Biochemist: The target is inorganic pyrophosphatase from an unclassified Butyrivibrio: MRKEHRDPDYSDIIGKLVNCKMDRPLGSTHPRFPQMVYPVNYGYVEGIFAGDGAEQDIYLLGINEPVEEYFGRVVAVYHRLNDNEDKWIVVPDGYEITEKEILDQISFQERFFEGELYM

The starting nanobody, numbered sequentially like the target, is: QVQLVESGGGLVQAGGSLRLSCAASGSISLIYYMGWYRQAPGKERELVAAILTENGAIYYADSVKGRFTISRDNAKNTVYLQMNSLKPEDTAVYYCAAELKRTGKEYWGQGTQVTVSS

Structural biologist: Nothing here is measured; all structures and effects on binding are predictions.

Biochemist: Binder I51 grazes target F33, and E99 hydrogen-bonds to target H30. Is I51→K + E99→D a good idea for binding?

Structural biologist: A bad one; predicted binding drops sharply. No reliable pose emerges. Aspartate may fall short of the histidine, or lysine may disturb the fold.

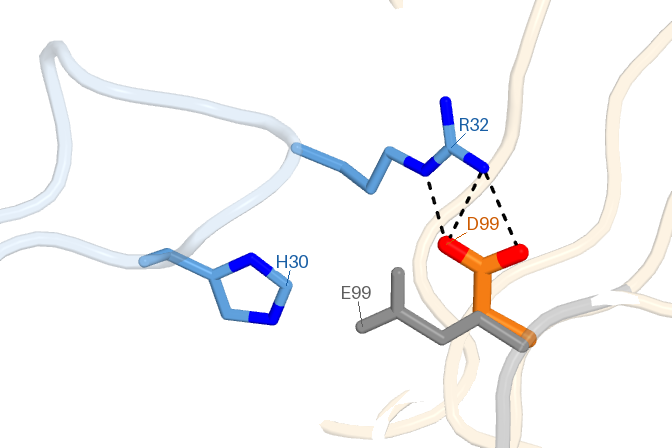
E99→D near target H30 and R32, with the old side chain gray, the new one orange and target residues blue. These views use one predicted model apiece and draw its polar contacts as dashes; the text follows the consensus of the predictions, so the two can differ.

Biochemist: Binder E54 forms a salt bridge with target K87, and K101 with target D57. Does E54→K + K101→D hurt binding?

Structural biologist: Yes, severely in the prediction, leaving the pose uncertain. Both reversals probably turn an attraction into repulsion.

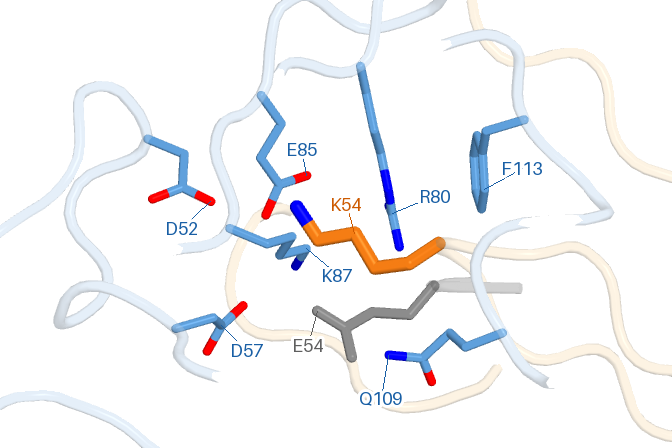
E54→K overlaid on the parent's pose, near target D57, E85 and K87.

Biochemist: Binder L52 rests on target F33, while R102 pairs with target D23 and D57. Does L52→I + R102→L weaken or strengthen the association?

Structural biologist: It greatly weakens the modelled association. The placement is unclear, but leucine cannot replace arginine's charge between those acids.

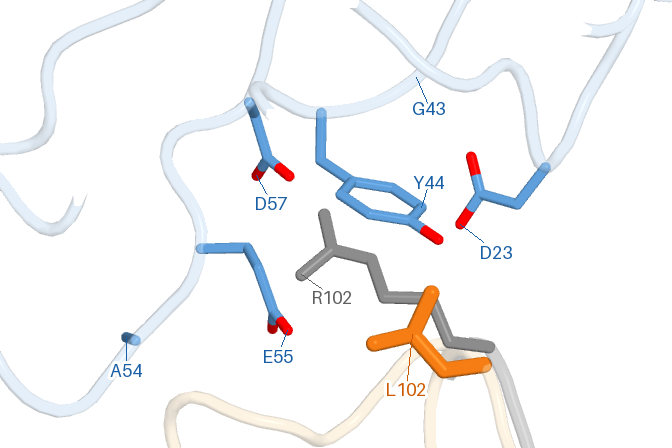
R102→L near target D23, Y44 and D57.

Biochemist: Binder E54 also hydrogen-bonds to target Y42, as E99 does to target H30. What's the verdict on E54→L + E99→P?

Structural biologist: Unfavorable: much weaker predicted binding, with no dependable pose. Neither new side chain can form those bonds, and proline may distort CDR3.

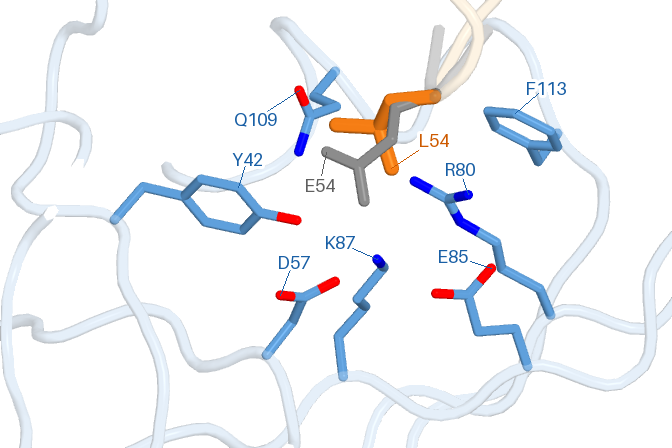
E54→L overlaid on the parent's pose, near target Y42 and K87.

Biochemist: Binder Y33 hydrogen-bonds to target R32, and Y59 leans on target F33. Good idea or bad, Y33→F + Y59→G?

Structural biologist: Bad; expected binding drops. The pose is unresolved, though losing a bonding hydroxyl and a packing ring could both matter.

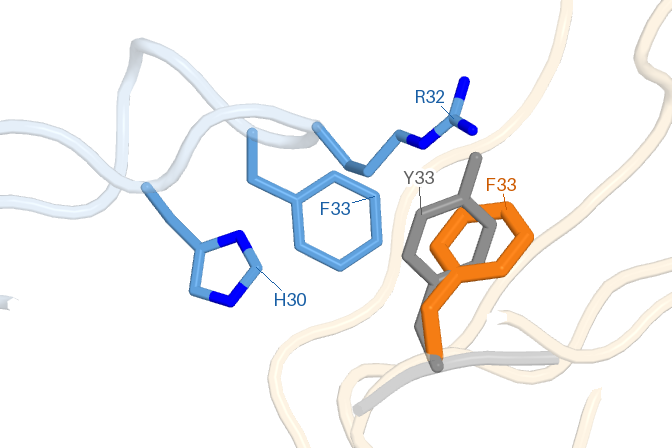
Y33→F near target H30, R32 and F33.

Biochemist: In CDR1, S29 touches target D52, and Y32 contacts target R24, H30 and Y38. Does S29→K + Y32→Q hurt?

Structural biologist: No, it helps predicted binding, so this becomes the parent. Binder K29 makes a backbone hydrogen bond with target D52, and Q32 bonds to target R24. Binder A57 gains packing on target F33 and M36. These gains may outweigh losses elsewhere, including bonds to target R32.

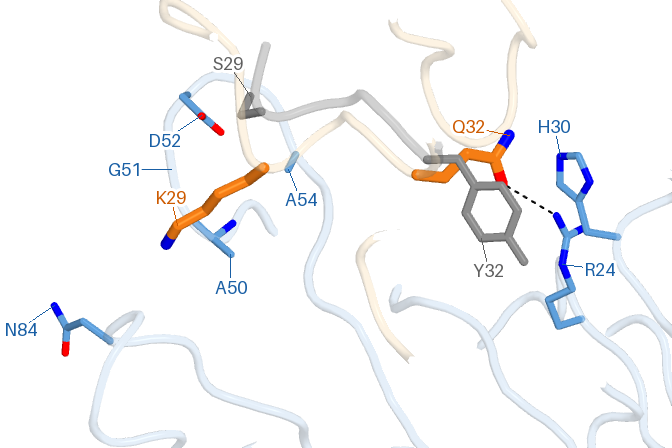
S29→K + Y32→Q near target R24, H30 and D52.

Biochemist: Binder I28 and T53 hardly reach the target, while N55 hydrogen-bonds to target Y38 and Q109. Does I28→N + T53→Y + N55→I weaken or strengthen binding?

Structural biologist: It weakens computed binding greatly, and no clear pose remains. Isoleucine cannot supply asparagine's hydrogen bonds, and tyrosine may crowd CDR2.

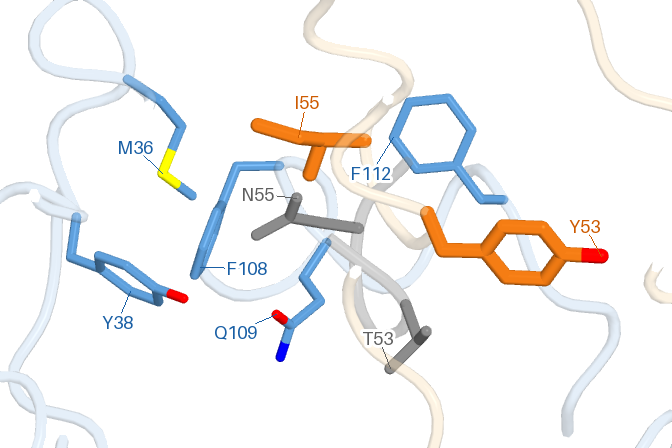
N55→I + T53→Y near target Y38, Q109 and F112.

Biochemist: Binder K29 contacts target D52, E54 pairs with target K87, and A57 sits against target F33 and M36. Your verdict on K29→H + E54→H + A57→I?

Structural biologist: Unfavorable: far weaker in the model. Without a trustworthy pose, I can only suspect a lost salt bridge and crowding by isoleucine.

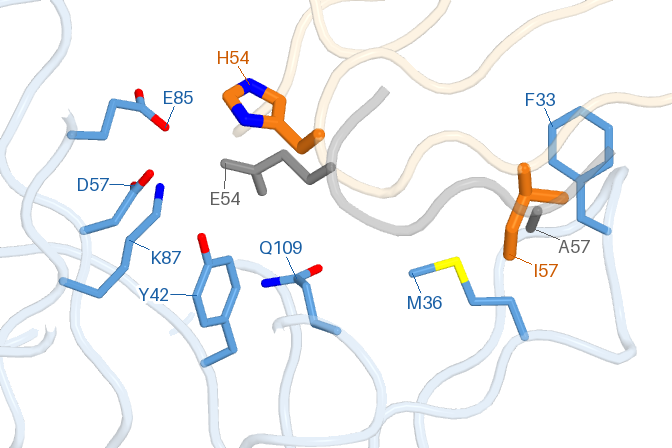
E54→H + A57→I near target F33, M36 and K87.

Biochemist: Binder L30 touches target A54, and R102 lies against target Y44 while bridging two aspartates. Is L30→F + R102→W a good idea?

Structural biologist: No, predicted affinity falls steeply, and the placement is uncertain. Tryptophan forfeits the salt bridges, and either ring may fit poorly.

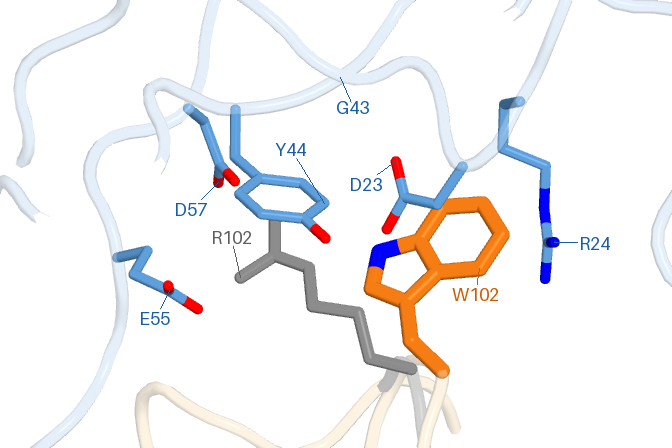
R102→W overlaid on the parent's pose, near target D23, Y44 and D57.

Biochemist: Binder K29, Y33 and L52 touch target D52, R32 and F33, respectively. Does K29→N + Y33→N + L52→A hurt?

Structural biologist: No, modelled binding improves, giving a new parent. Binder N29 still touches target D52, without the backbone bond. N33 hydrogen-bonds to target H30 and R32, binder A50 and A52 meet target F33, and binder E106 regains its salt bridge to target R32. Smaller side chains may let this target loop settle in.

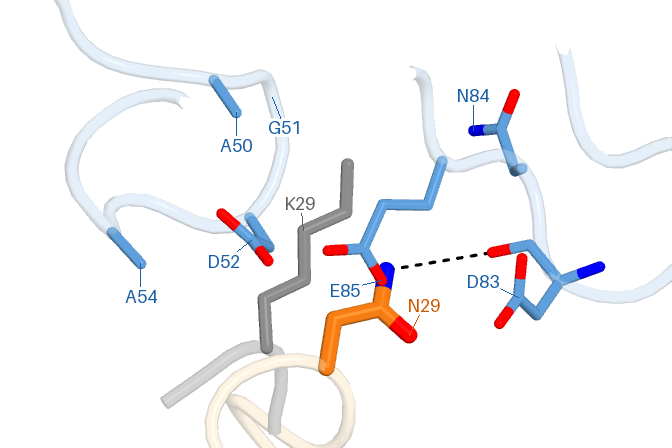
K29→N near target D52 and E85.

Biochemist: Binder I51 skims target F33, and E99 now engages both target H30 and R32. Does I51→V + E99→Q weaken or strengthen the association?

Structural biologist: The predicted association is much weaker, with no settled pose. Glutamine keeps glutamate's length but not its charge, which suggests the salt bridge to target R32 matters, though valine may contribute.

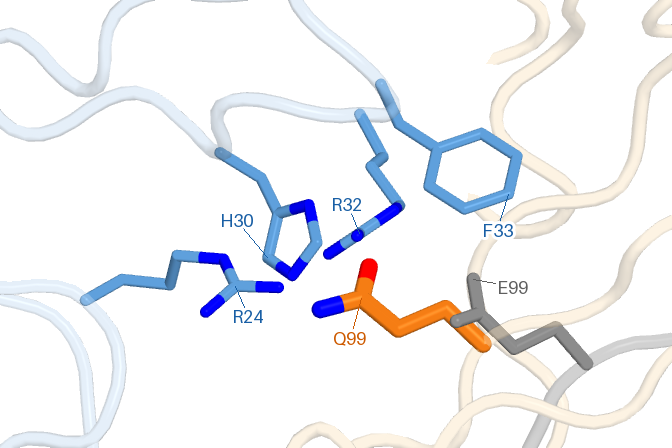
E99→Q near target H30 and R32.

Biochemist: Binder Q32 bonds to target R24. E54 pairs with target K87 but lies near the target acids D57 and E85. What's the verdict on Q32→E + E54→Q?

Structural biologist: Favorable: stronger predicted binding, and both edits are kept. Binder E32 forms a salt bridge with target R24, while Q54 hydrogen-bonds to target R80 and K87. The neutral amide plausibly keeps polar contacts while escaping repulsion from the acids.

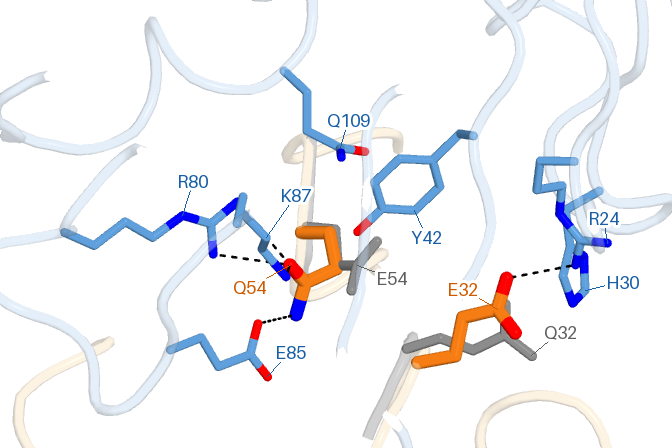
Q32→E + E54→Q near target R24, R80, E85 and K87.

Biochemist: Binder I28 brushes target D52, and A52 rests on target F33. Good idea or bad, I28→V + A52→I?

Structural biologist: Bad; computed binding drops heavily. The pose is undetermined, but branched isoleucine may be too bulky beside that ring.

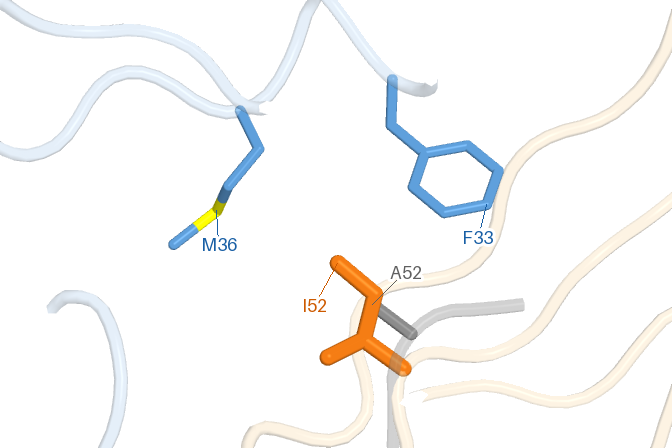
A52→I near target F33 and M36.

Biochemist: Binder A50 and A52 both contact target F33, and A50 also meets target R32. Does A50→G + A52→L hurt?

Structural biologist: Yes, predicted binding suffers greatly. Leucine reaches target H30, F33 and M36, but glycine scarcely makes contact, and binder N33 and N55 lose hydrogen bonds to target R32 and Y38, respectively. The redistributed bulk may displace the target loop.

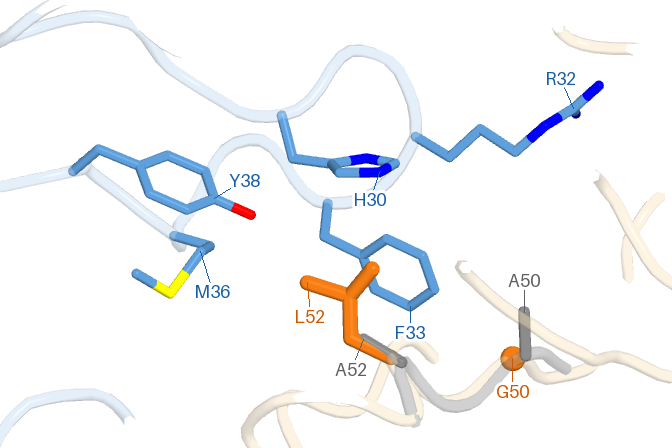
A50→G + A52→L near target H30, R32, F33 and M36.

Biochemist: Binder N33 bonds to target H30 and R32, and Q54 to target R80 and K87. Does N33→Y + Q54→E weaken or strengthen binding?

Structural biologist: It weakens modelled binding by a wide margin. Tyrosine still bonds to target R32, but binder positions 33 and 99 lose their hydrogen bonds to target H30. Glutamate again faces target D57 and E85. Both effects probably cost something.

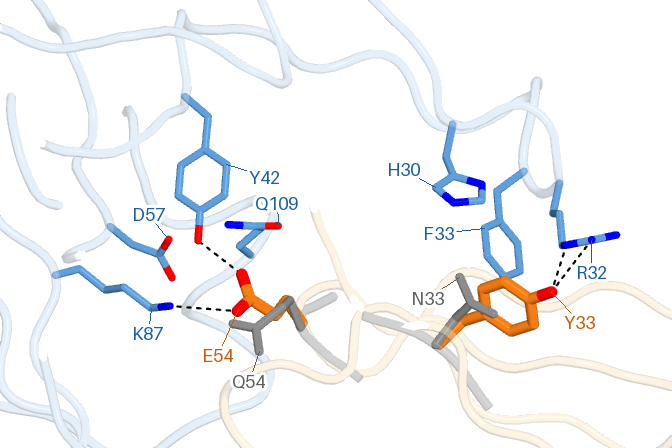
N33→Y + Q54→E near target H30, R32, D57 and K87.

Biochemist: Binder L30 lies against target A54, and T53 just grazes target F113. Your verdict on L30→A + T53→I?

Structural biologist: Favorable: expected binding is stronger, and this candidate becomes the parent. Both new side chains make only glancing contact, while binder I58 gains a backbone hydrogen bond with target Q35. CDR2 may shift, but the local contacts don't explain the gain.

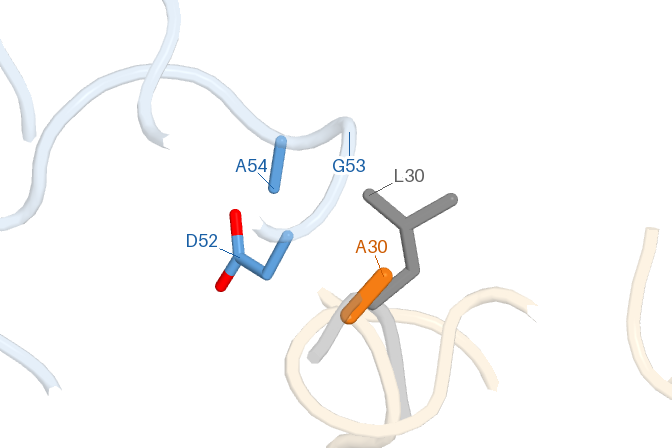
L30→A near target D52, G53 and A54.

Biochemist: Binder N55 bonds to target Y38 and Q109, and R102 to target D23, D57 and the backbone of E55. Is N55→D + R102→M a good idea?

Structural biologist: A bad one; predicted binding plunges, with no convincing pose. Methionine cannot form salt bridges, and aspartate may bury a charge beside target M36 and F112.

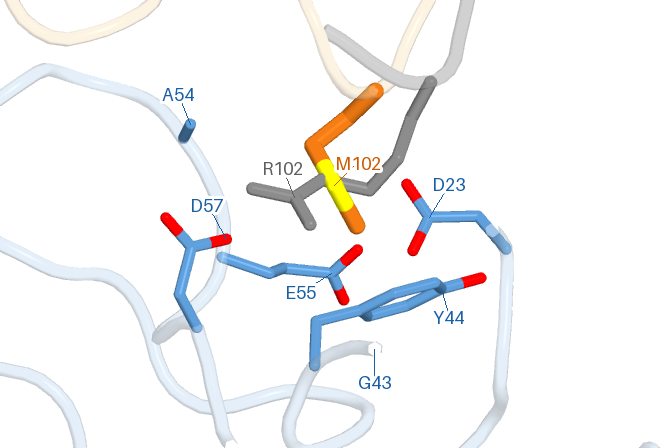
R102→M overlaid on the parent's pose, near target D23, E55 and D57.

Biochemist: Which candidate is best overall?

Structural biologist: The one carrying S29→N + L30→A + Y32→E + Y33→N + L52→A + T53→I + E54→Q, predicted to bind far better than the start: QVQLVESGGGLVQAGGSLRLSCAASGSINAIENMGWYRQAPGKERELVAAIAIQNGAIYYADSVKGRFTISRDNAKNTVYLQMNSLKPEDTAVYYCAAELKRTGKEYWGQGTQVTVSS

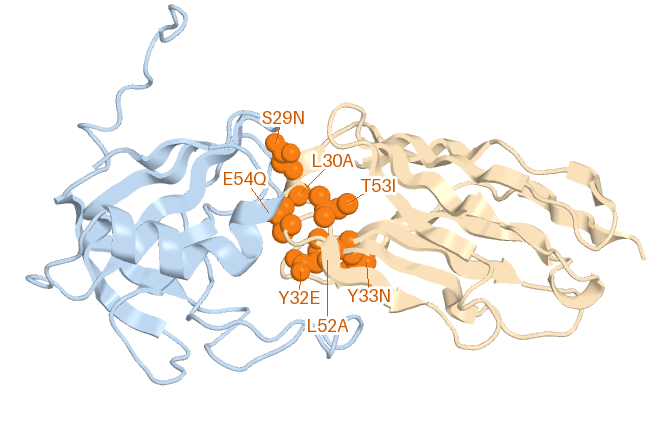
The final complex, with the target pale blue, the binder pale orange and side chains that differ from the start as orange spheres.

Biochemist: What does this target want from a binder?

Structural biologist: Since the edits come in groups, individual roles are inferences. The predictions favor matched charges: binder R102 against target D23 and D57, K101 against target D57 and E85, E32 against target R24, and E99 and E106 against target R32.

They also favor neutral amides: binder N33 for target H30 and R32, N55 for target Y38 and Q109, and Q54 for the mixed charges around target K87. Around target F33, they favor small alanines at binder positions 50, 52 and 57, alongside the ring of binder Y59.

They disfavor removing or reversing the CDR3 charges, putting hydrophobic residues at binder position 54 or 55, and adding bulk beside target F33, where extra packing can come at the expense of hydrogen bonds.